# Nanobody substitutions against a Pseudomonas DUF3224 protein

The target is a DUF3224 domain-containing protein from Pseudomonas: MSITSQKPKNKSTVAIQYLKGEVHHEDFTAKVFSIELINGKWRMFGSKIDAGGTTYKIQLDIPETYKKGVYKLQDHPGIAITYSTTHLEDPLLKYVGQGLLDLIEVDADNRHVSGGLAGGITKEDGDGRVFTVDFLFSFG

The starting nanobody, numbered sequentially along its chain: QVQLVESGGGLVQPRGSLRLSCAASGFVVHFATVSWYRQAPGKEREMVSTISKMRGTTNYSDSVKGRFTISRDNAKNTVYLHMNSLKPEDTAVYYCNAEYFYENPWGQGTQVTVSS

This is the structural model for those sequences.
Amino acid sequence: MSITSQKPKNKSTVAIQYLKGEVHHEDFTAKVFSIELINGKWRMFGSKIDAGGTTYKIQLDIPETYKKGVYKLQDHPGIAITYSTTHLEDPLLKYVGQGLLDLIEVDADNRHVSGGLAGGITKEDGDGRVFTVDFLFSFG
Amino acid sequence: QVQLVESGGGLVQPRGSLRLSCAASGFVVHFATVSWYRQAPGKEREMVSTISKMRGTTNYSDSVKGRFTISRDNAKNTVYLHMNSLKPEDTAVYYCNAEYFYENPWGQGTQVTVSS
């Protein structure tokens, strides 16, 4: 049995945002985060930039009507995941995704959304080759 | 509601084998770090094995290394502990625990008894 009797009563006021996992077996840890409510959807992204100036971005679009739950994205066309790269502001590649979303917390009052996604992405207008994605996220 | 339910315990002879199951509901086990703990009568609860969220990196206490294997089946949303070469000192109640964001559910425990 674990009982914590000496912890401070004030909870940490932490605005910790993260998007962390893998894209096609390569580690992805976002350094820049955004969450906005746009046209009835939470638009969220995490991004990073490499030494060569390429920006890598994972974006989630989730209608605000979705609550805590597990969703197959093929059954929920309003939920979208995209992965894109941009080099020095010039777009390079864009991928769209499918998979399993585990939406753990949706707190509209505090603009906080968290969960996990595991699935695959395919290049937009490409040959259908699937790249795996697997990440946890927390925005807001 | 997040929940874990253990099963598979029982009475077994020394050098025997058992497979414990930790079935998860209310969350996707792939995104959780899941650990097995055990507690023998009169002893403190101790970690036995863990499997990390996502990548599934495994770790074992020294007392069970080479004898126990932890694994995860995402299709069944279940974590297993396969126990081989069981010894009387493995007798304990075995618990699973998950760490998933702010949720830290424990199962109810399953008794493993290795006859002496």

All structures and binding effects here are computed, and none has been tested experimentally.

## Charged and aromatic contacts

True or false: with R to Q at position 55 and F to K at position 101, the binder is predicted to bind less well than the starting design, our baseline. True, and the variant has no reliable pose. The binder's R55, in CDR2, forms salt bridges with target E22 and D27, which neutral glutamine cannot do. Its F101, in CDR3, lies against target Y18, S114, G115 and L136, a surface that probably suits a ring better than a charge. Either change could be responsible.

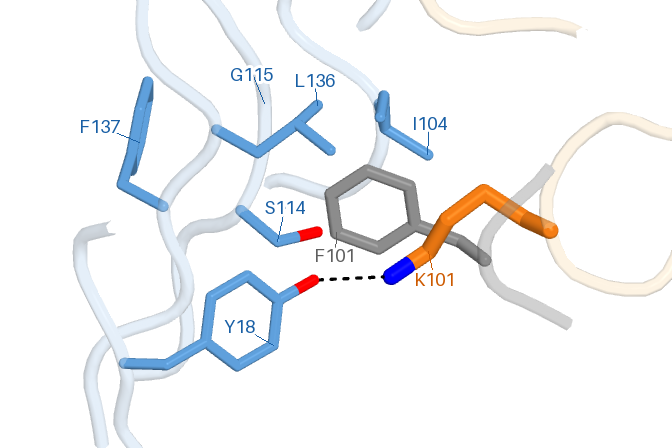
F to K at binder position 101 near target Y18, G115 and L136, with the old side chain gray, the new one orange and the target blue. In every panel, a dashed line is a polar contact in that particular model; only those that persist from model to model count as bonds in the text.

Is predicted binding tighter or looser after K to G at position 53 and E to S at position 103? Much looser, with no dependable placement on the target. In the baseline, binder K53 rests on target L136, while binder E103 only grazes target K68. These modest contacts hardly explain so large a drop, though glycine may make CDR2 too flexible.

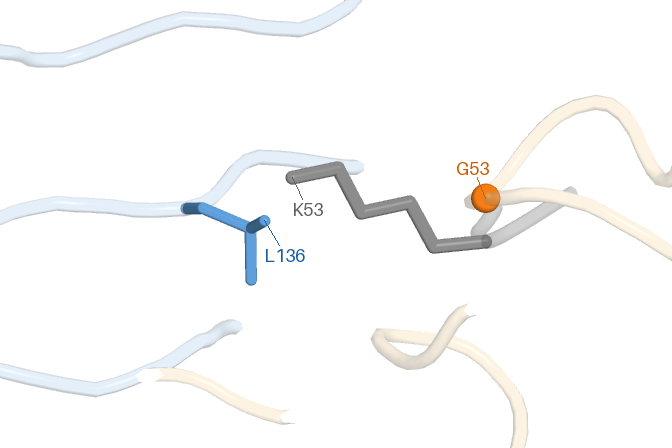
K to G at binder position 53 beside target L136, overlaid on the baseline pose.

What is the verdict on R to Y at position 55 with Y to F at position 100? Highly detrimental in the prediction, which settles on no pose. Tyrosine cannot replace the charge that binder R55 offers target E22 and D27. Binder Y100 hydrogen-bonds to target D102 and leans on target I104, and phenylalanine keeps its ring but lacks its hydroxyl. Both substitutions thus remove a polar group that may help orient the binder.

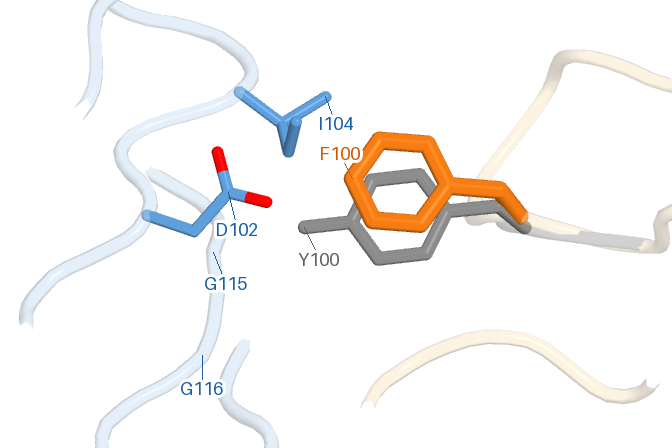
Y to F at binder position 100 near target D102 and I104, overlaid on the baseline pose.

Do Y to E at position 100, F to I at position 101 and E to D at position 103 leave predicted binding better or worse? Far worse, and the binder's position becomes uncertain. CDR3 gives up two rings that cover target I104, Y18 and L136. Glutamate also puts a negative charge where tyrosine bonds to target D102, so repulsion is plausible. Shortening the marginal binder E103 probably matters less.

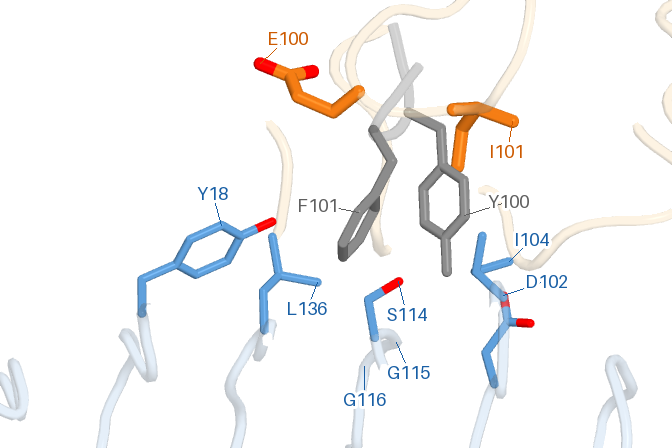
Y to E at binder position 100 and F to I at 101 near target D102, I104 and L136, overlaid on the baseline pose.

## The loops around target L136

Which word fits predicted binding with F to L at position 27, F to Y at position 31 and F to I at position 101: stronger or weaker? Weaker by a wide margin, with no trustworthy pose. Binder F27 only brushes target D102, but its CDR1 neighbor F31 nestles against target D102, G116, L117, A118 and L136. An added hydroxyl may not fit there, although the simultaneous loss of the ring at binder position 101 clouds that inference.

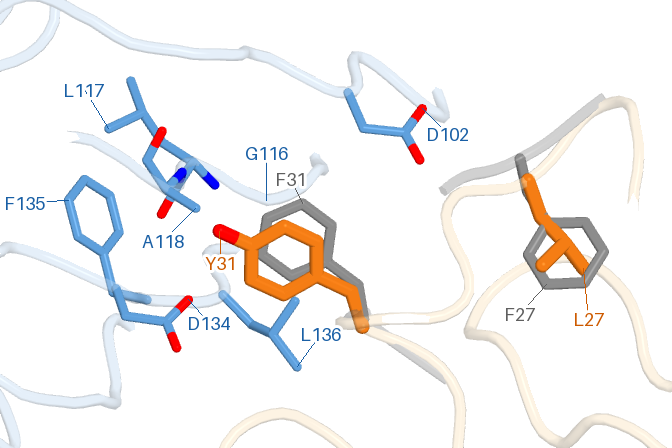
F to Y at binder position 31 and F to L at 27 near target D102, G116 and L136, overlaid on the baseline pose.

Does a variant with V to I at position 29, V to I at position 34 and M to L at position 54 retain less predicted affinity than the baseline? No, it holds more and becomes the new baseline. Binder L54 covers target D134, F135 and L136 just as methionine does. Positions 29 and 34 make no lasting target contact before or after, and binder V28 loses a backbone hydrogen bond to target D102. The contacts do not explain the gain, which might come from firmer packing within the binder.

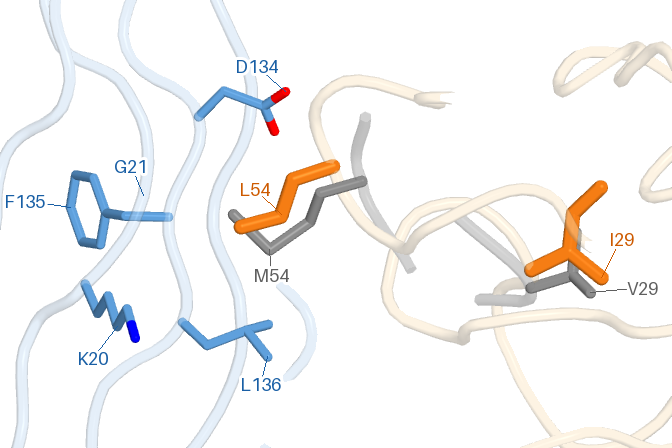
M to L at binder position 54 and V to I at 29, with target D134, F135 and L136.

True or false: L to I at position 54, F to H at position 101 and Y to R at position 102 reduce predicted binding. True, severely, and no clear pose emerges. Isoleucine branches closer to the backbone than leucine and may sit poorly on target D134, F135 and L136. Histidine brings polarity to a binder position now resting on target I104 and G115. Binder Y102 has only a glancing contact with target I104 to lose.

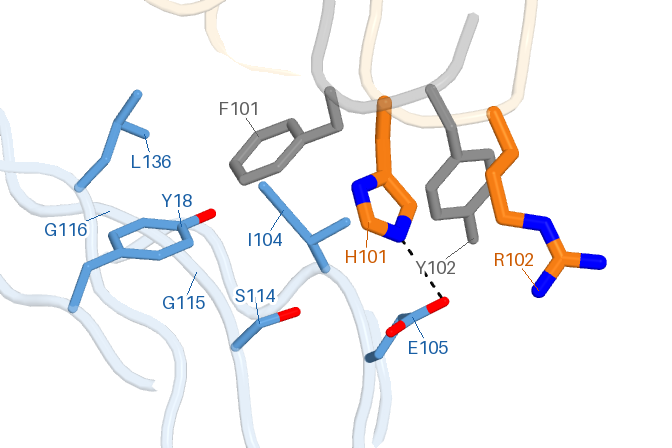
F to H at binder position 101 and Y to R at 102 near target I104, E105 and G115.

Is modeled binding tighter or looser after F to A at position 31 and L to K at position 54? Far looser, without a credible pose. Alanine is too short to fill the space binder F31 occupies along target G116, L117 and A118. Lysine puts a charge where binder L54 meets target F135 and L136. Together they probably dismantle much of the nonpolar contact.

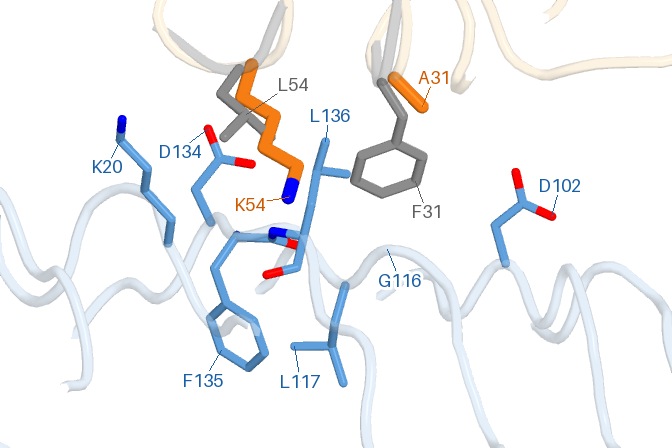
F to A at binder position 31 and L to K at 54 near target G116, L117 and L136, overlaid on the baseline pose.

How does the prediction judge F to M at position 31 with Y to F at position 100? As very detrimental, leaving the pose unresolved. Methionine is nonpolar, but it lacks the flat face that binder F31 presents around target G116. Phenylalanine again removes the hydroxyl available to target D102. Even chemically mild substitutions can be costly in combination.

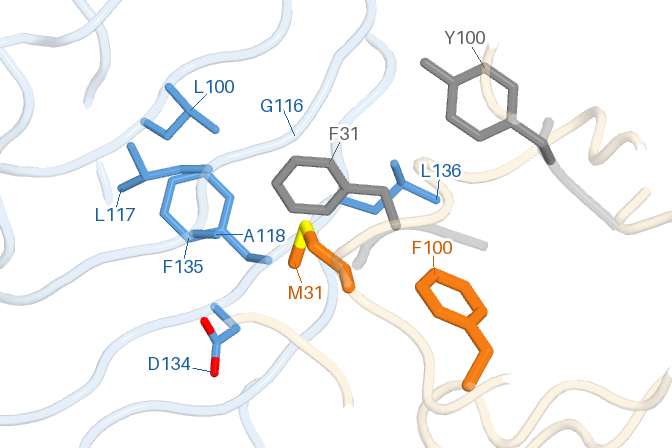
F to M at binder position 31 and Y to F at 100, with target G116, L117, A118 and L136.

Would you expect better or worse binding from L to Q at position 54, R to Q at position 55 and F to P at position 101? The prediction is much worse, with no convincing placement. The glutamines make the binder's contact with target F135 and L136 more polar and remove its salt bridge to target D27. Proline takes away the ring on target I104 and G115 and may also distort CDR3.

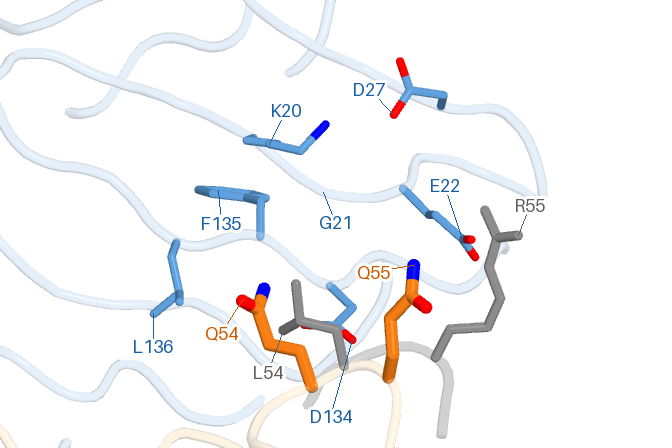
L to Q at binder position 54 and R to Q at 55 near target E22, D27 and L136.

Is binding predicted to be stronger or weaker with F to Y at position 31 and Y to V at position 100? Considerably weaker, and the pose is again uncertain. Valine offers neither the hydroxyl for target D102 nor a broad ring for target I104. Tyrosine may crowd the site around target L117 and A118, but neither trial containing it tests it alone.

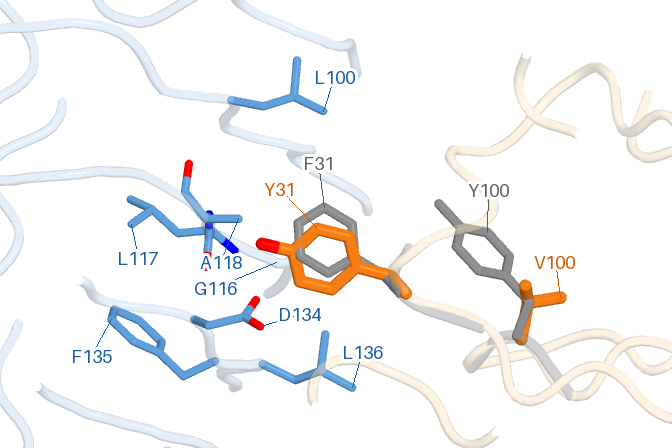
F to Y at binder position 31 and Y to V at 100, with target G116, L117 and A118, overlaid on the baseline pose.

## The margins of CDR2 and CDR1

Do S to K at position 52 and K to S at position 53 lower predicted affinity? No, they raise it, and both join the baseline. Binder position 52 makes no stable target contact with either residue. Binder S53 only skims target L136, while binder F101 gains a contact with target S114. Lysine at 53 is evidently dispensable in this setting, and the benefit may come indirectly from loop shape.

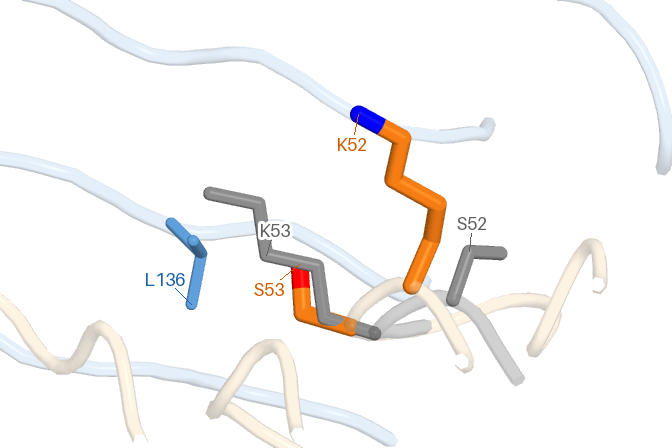
S to K at binder position 52 and K to S at 53, with target L136.

True or false: predicted binding falls with V to T at position 28, L to M at position 54 and Y to G at position 102. True, and it falls a long way. In this baseline, binder V28 lies against target V70, L100 and D102 and again has its backbone hydrogen bond to D102. Threonine keeps that bond and adds another to D102, but loses the packing. Binder M54 retains leucine's contacts, and binder G102 gives up a faint touch on target E105. Lost nonpolar contact is a plausible cause, as is a floppier CDR3.

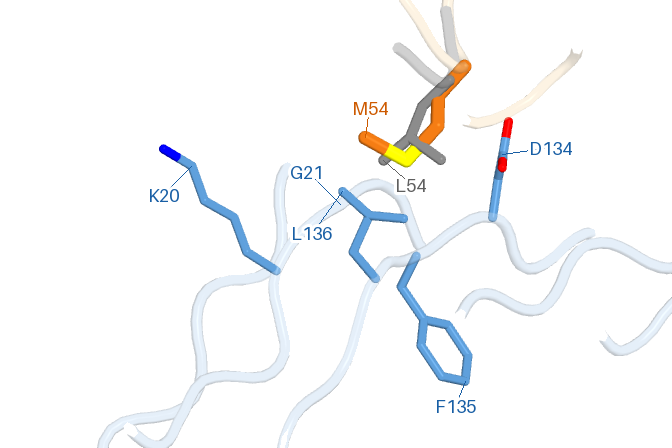
L to M at binder position 54 beside target D134, F135 and L136.

Does F to M at position 27 tighten or loosen predicted binding? It tightens it, and this variant becomes the baseline. Binder F27 grazes target D102, whereas methionine has no persistent target contact, and binder F101 loses its contact with target S114. This substitution alone earns the credit, yet the contacts do not say why. A flexible side chain may let CDR1 settle more comfortably.

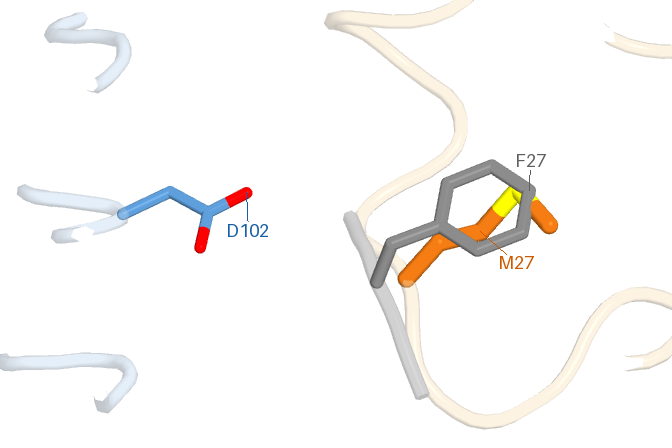
F to M at binder position 27, with target D102.

What is the verdict on V to H at position 28? Strongly detrimental to predicted binding. Binder V28 fits against target V70 and D102, while histidine loses both contacts and touches target L100 instead. Taken with the threonine variant, this isolated substitution suggests that the site prefers a compact, nonpolar side chain.

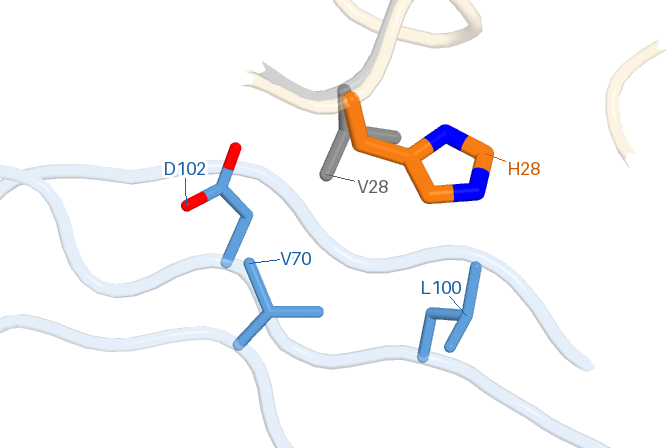
V to H at binder position 28 among target V70, L100 and D102.

## What this target wants

The best design carries M27, I29, I34, K52, S53 and L54. It is predicted to bind far better than the starting nanobody, with a confidently modeled interface.

Its sequence: QVQLVESGGGLVQPRGSLRLSCAASGMVIHFATISWYRQAPGKEREMVSTIKSLRGTTNYSDSVKGRFTISRDNAKNTVYLHMNSLKPEDTAVYYCNAEYFYENPWGQGTQVTVSS

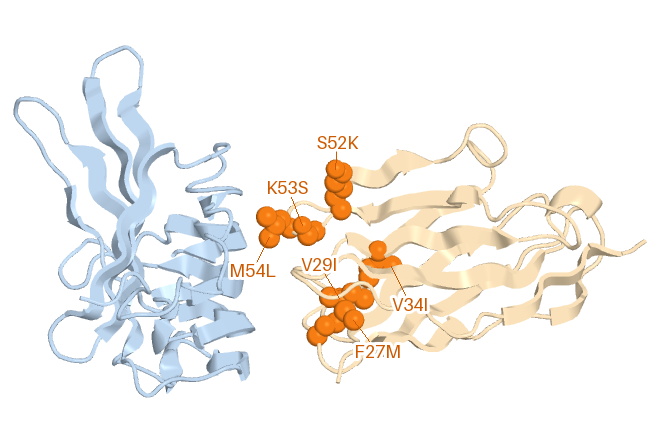
The final complex, with the target pale blue, the binder pale orange and side chains that differ from the start as orange spheres.

The predictions favor nonpolar side chains on the target's strands: a compact valine at binder position 28 against target V70 and D102, phenylalanine at 31 over target G116 to A118, leucine at 54 on target D134 to L136, and phenylalanine at 101 on target I104, G115 and L136.

They also favor keeping partners for the target's acidic residues. Binder R55 pairs with target E22 and D27, and binder Y100 hydrogen-bonds to target D102. Binder H30, never varied, hydrogen-bonds to target D134, and in the final model binder Y102 does the same with target H112.

The predictions argue against adding polarity at binder positions 28, 31, 54 and 101, shrinking the aromatic rings at 31, 100 and 101, removing the charge at 55 or the hydroxyl at 100, and putting glycine at 53 or 102. Most of that evidence comes from combined substitutions, so each individual preference is tentative. The predicted gains come from keeping the main contacts while adjusting the residues around them.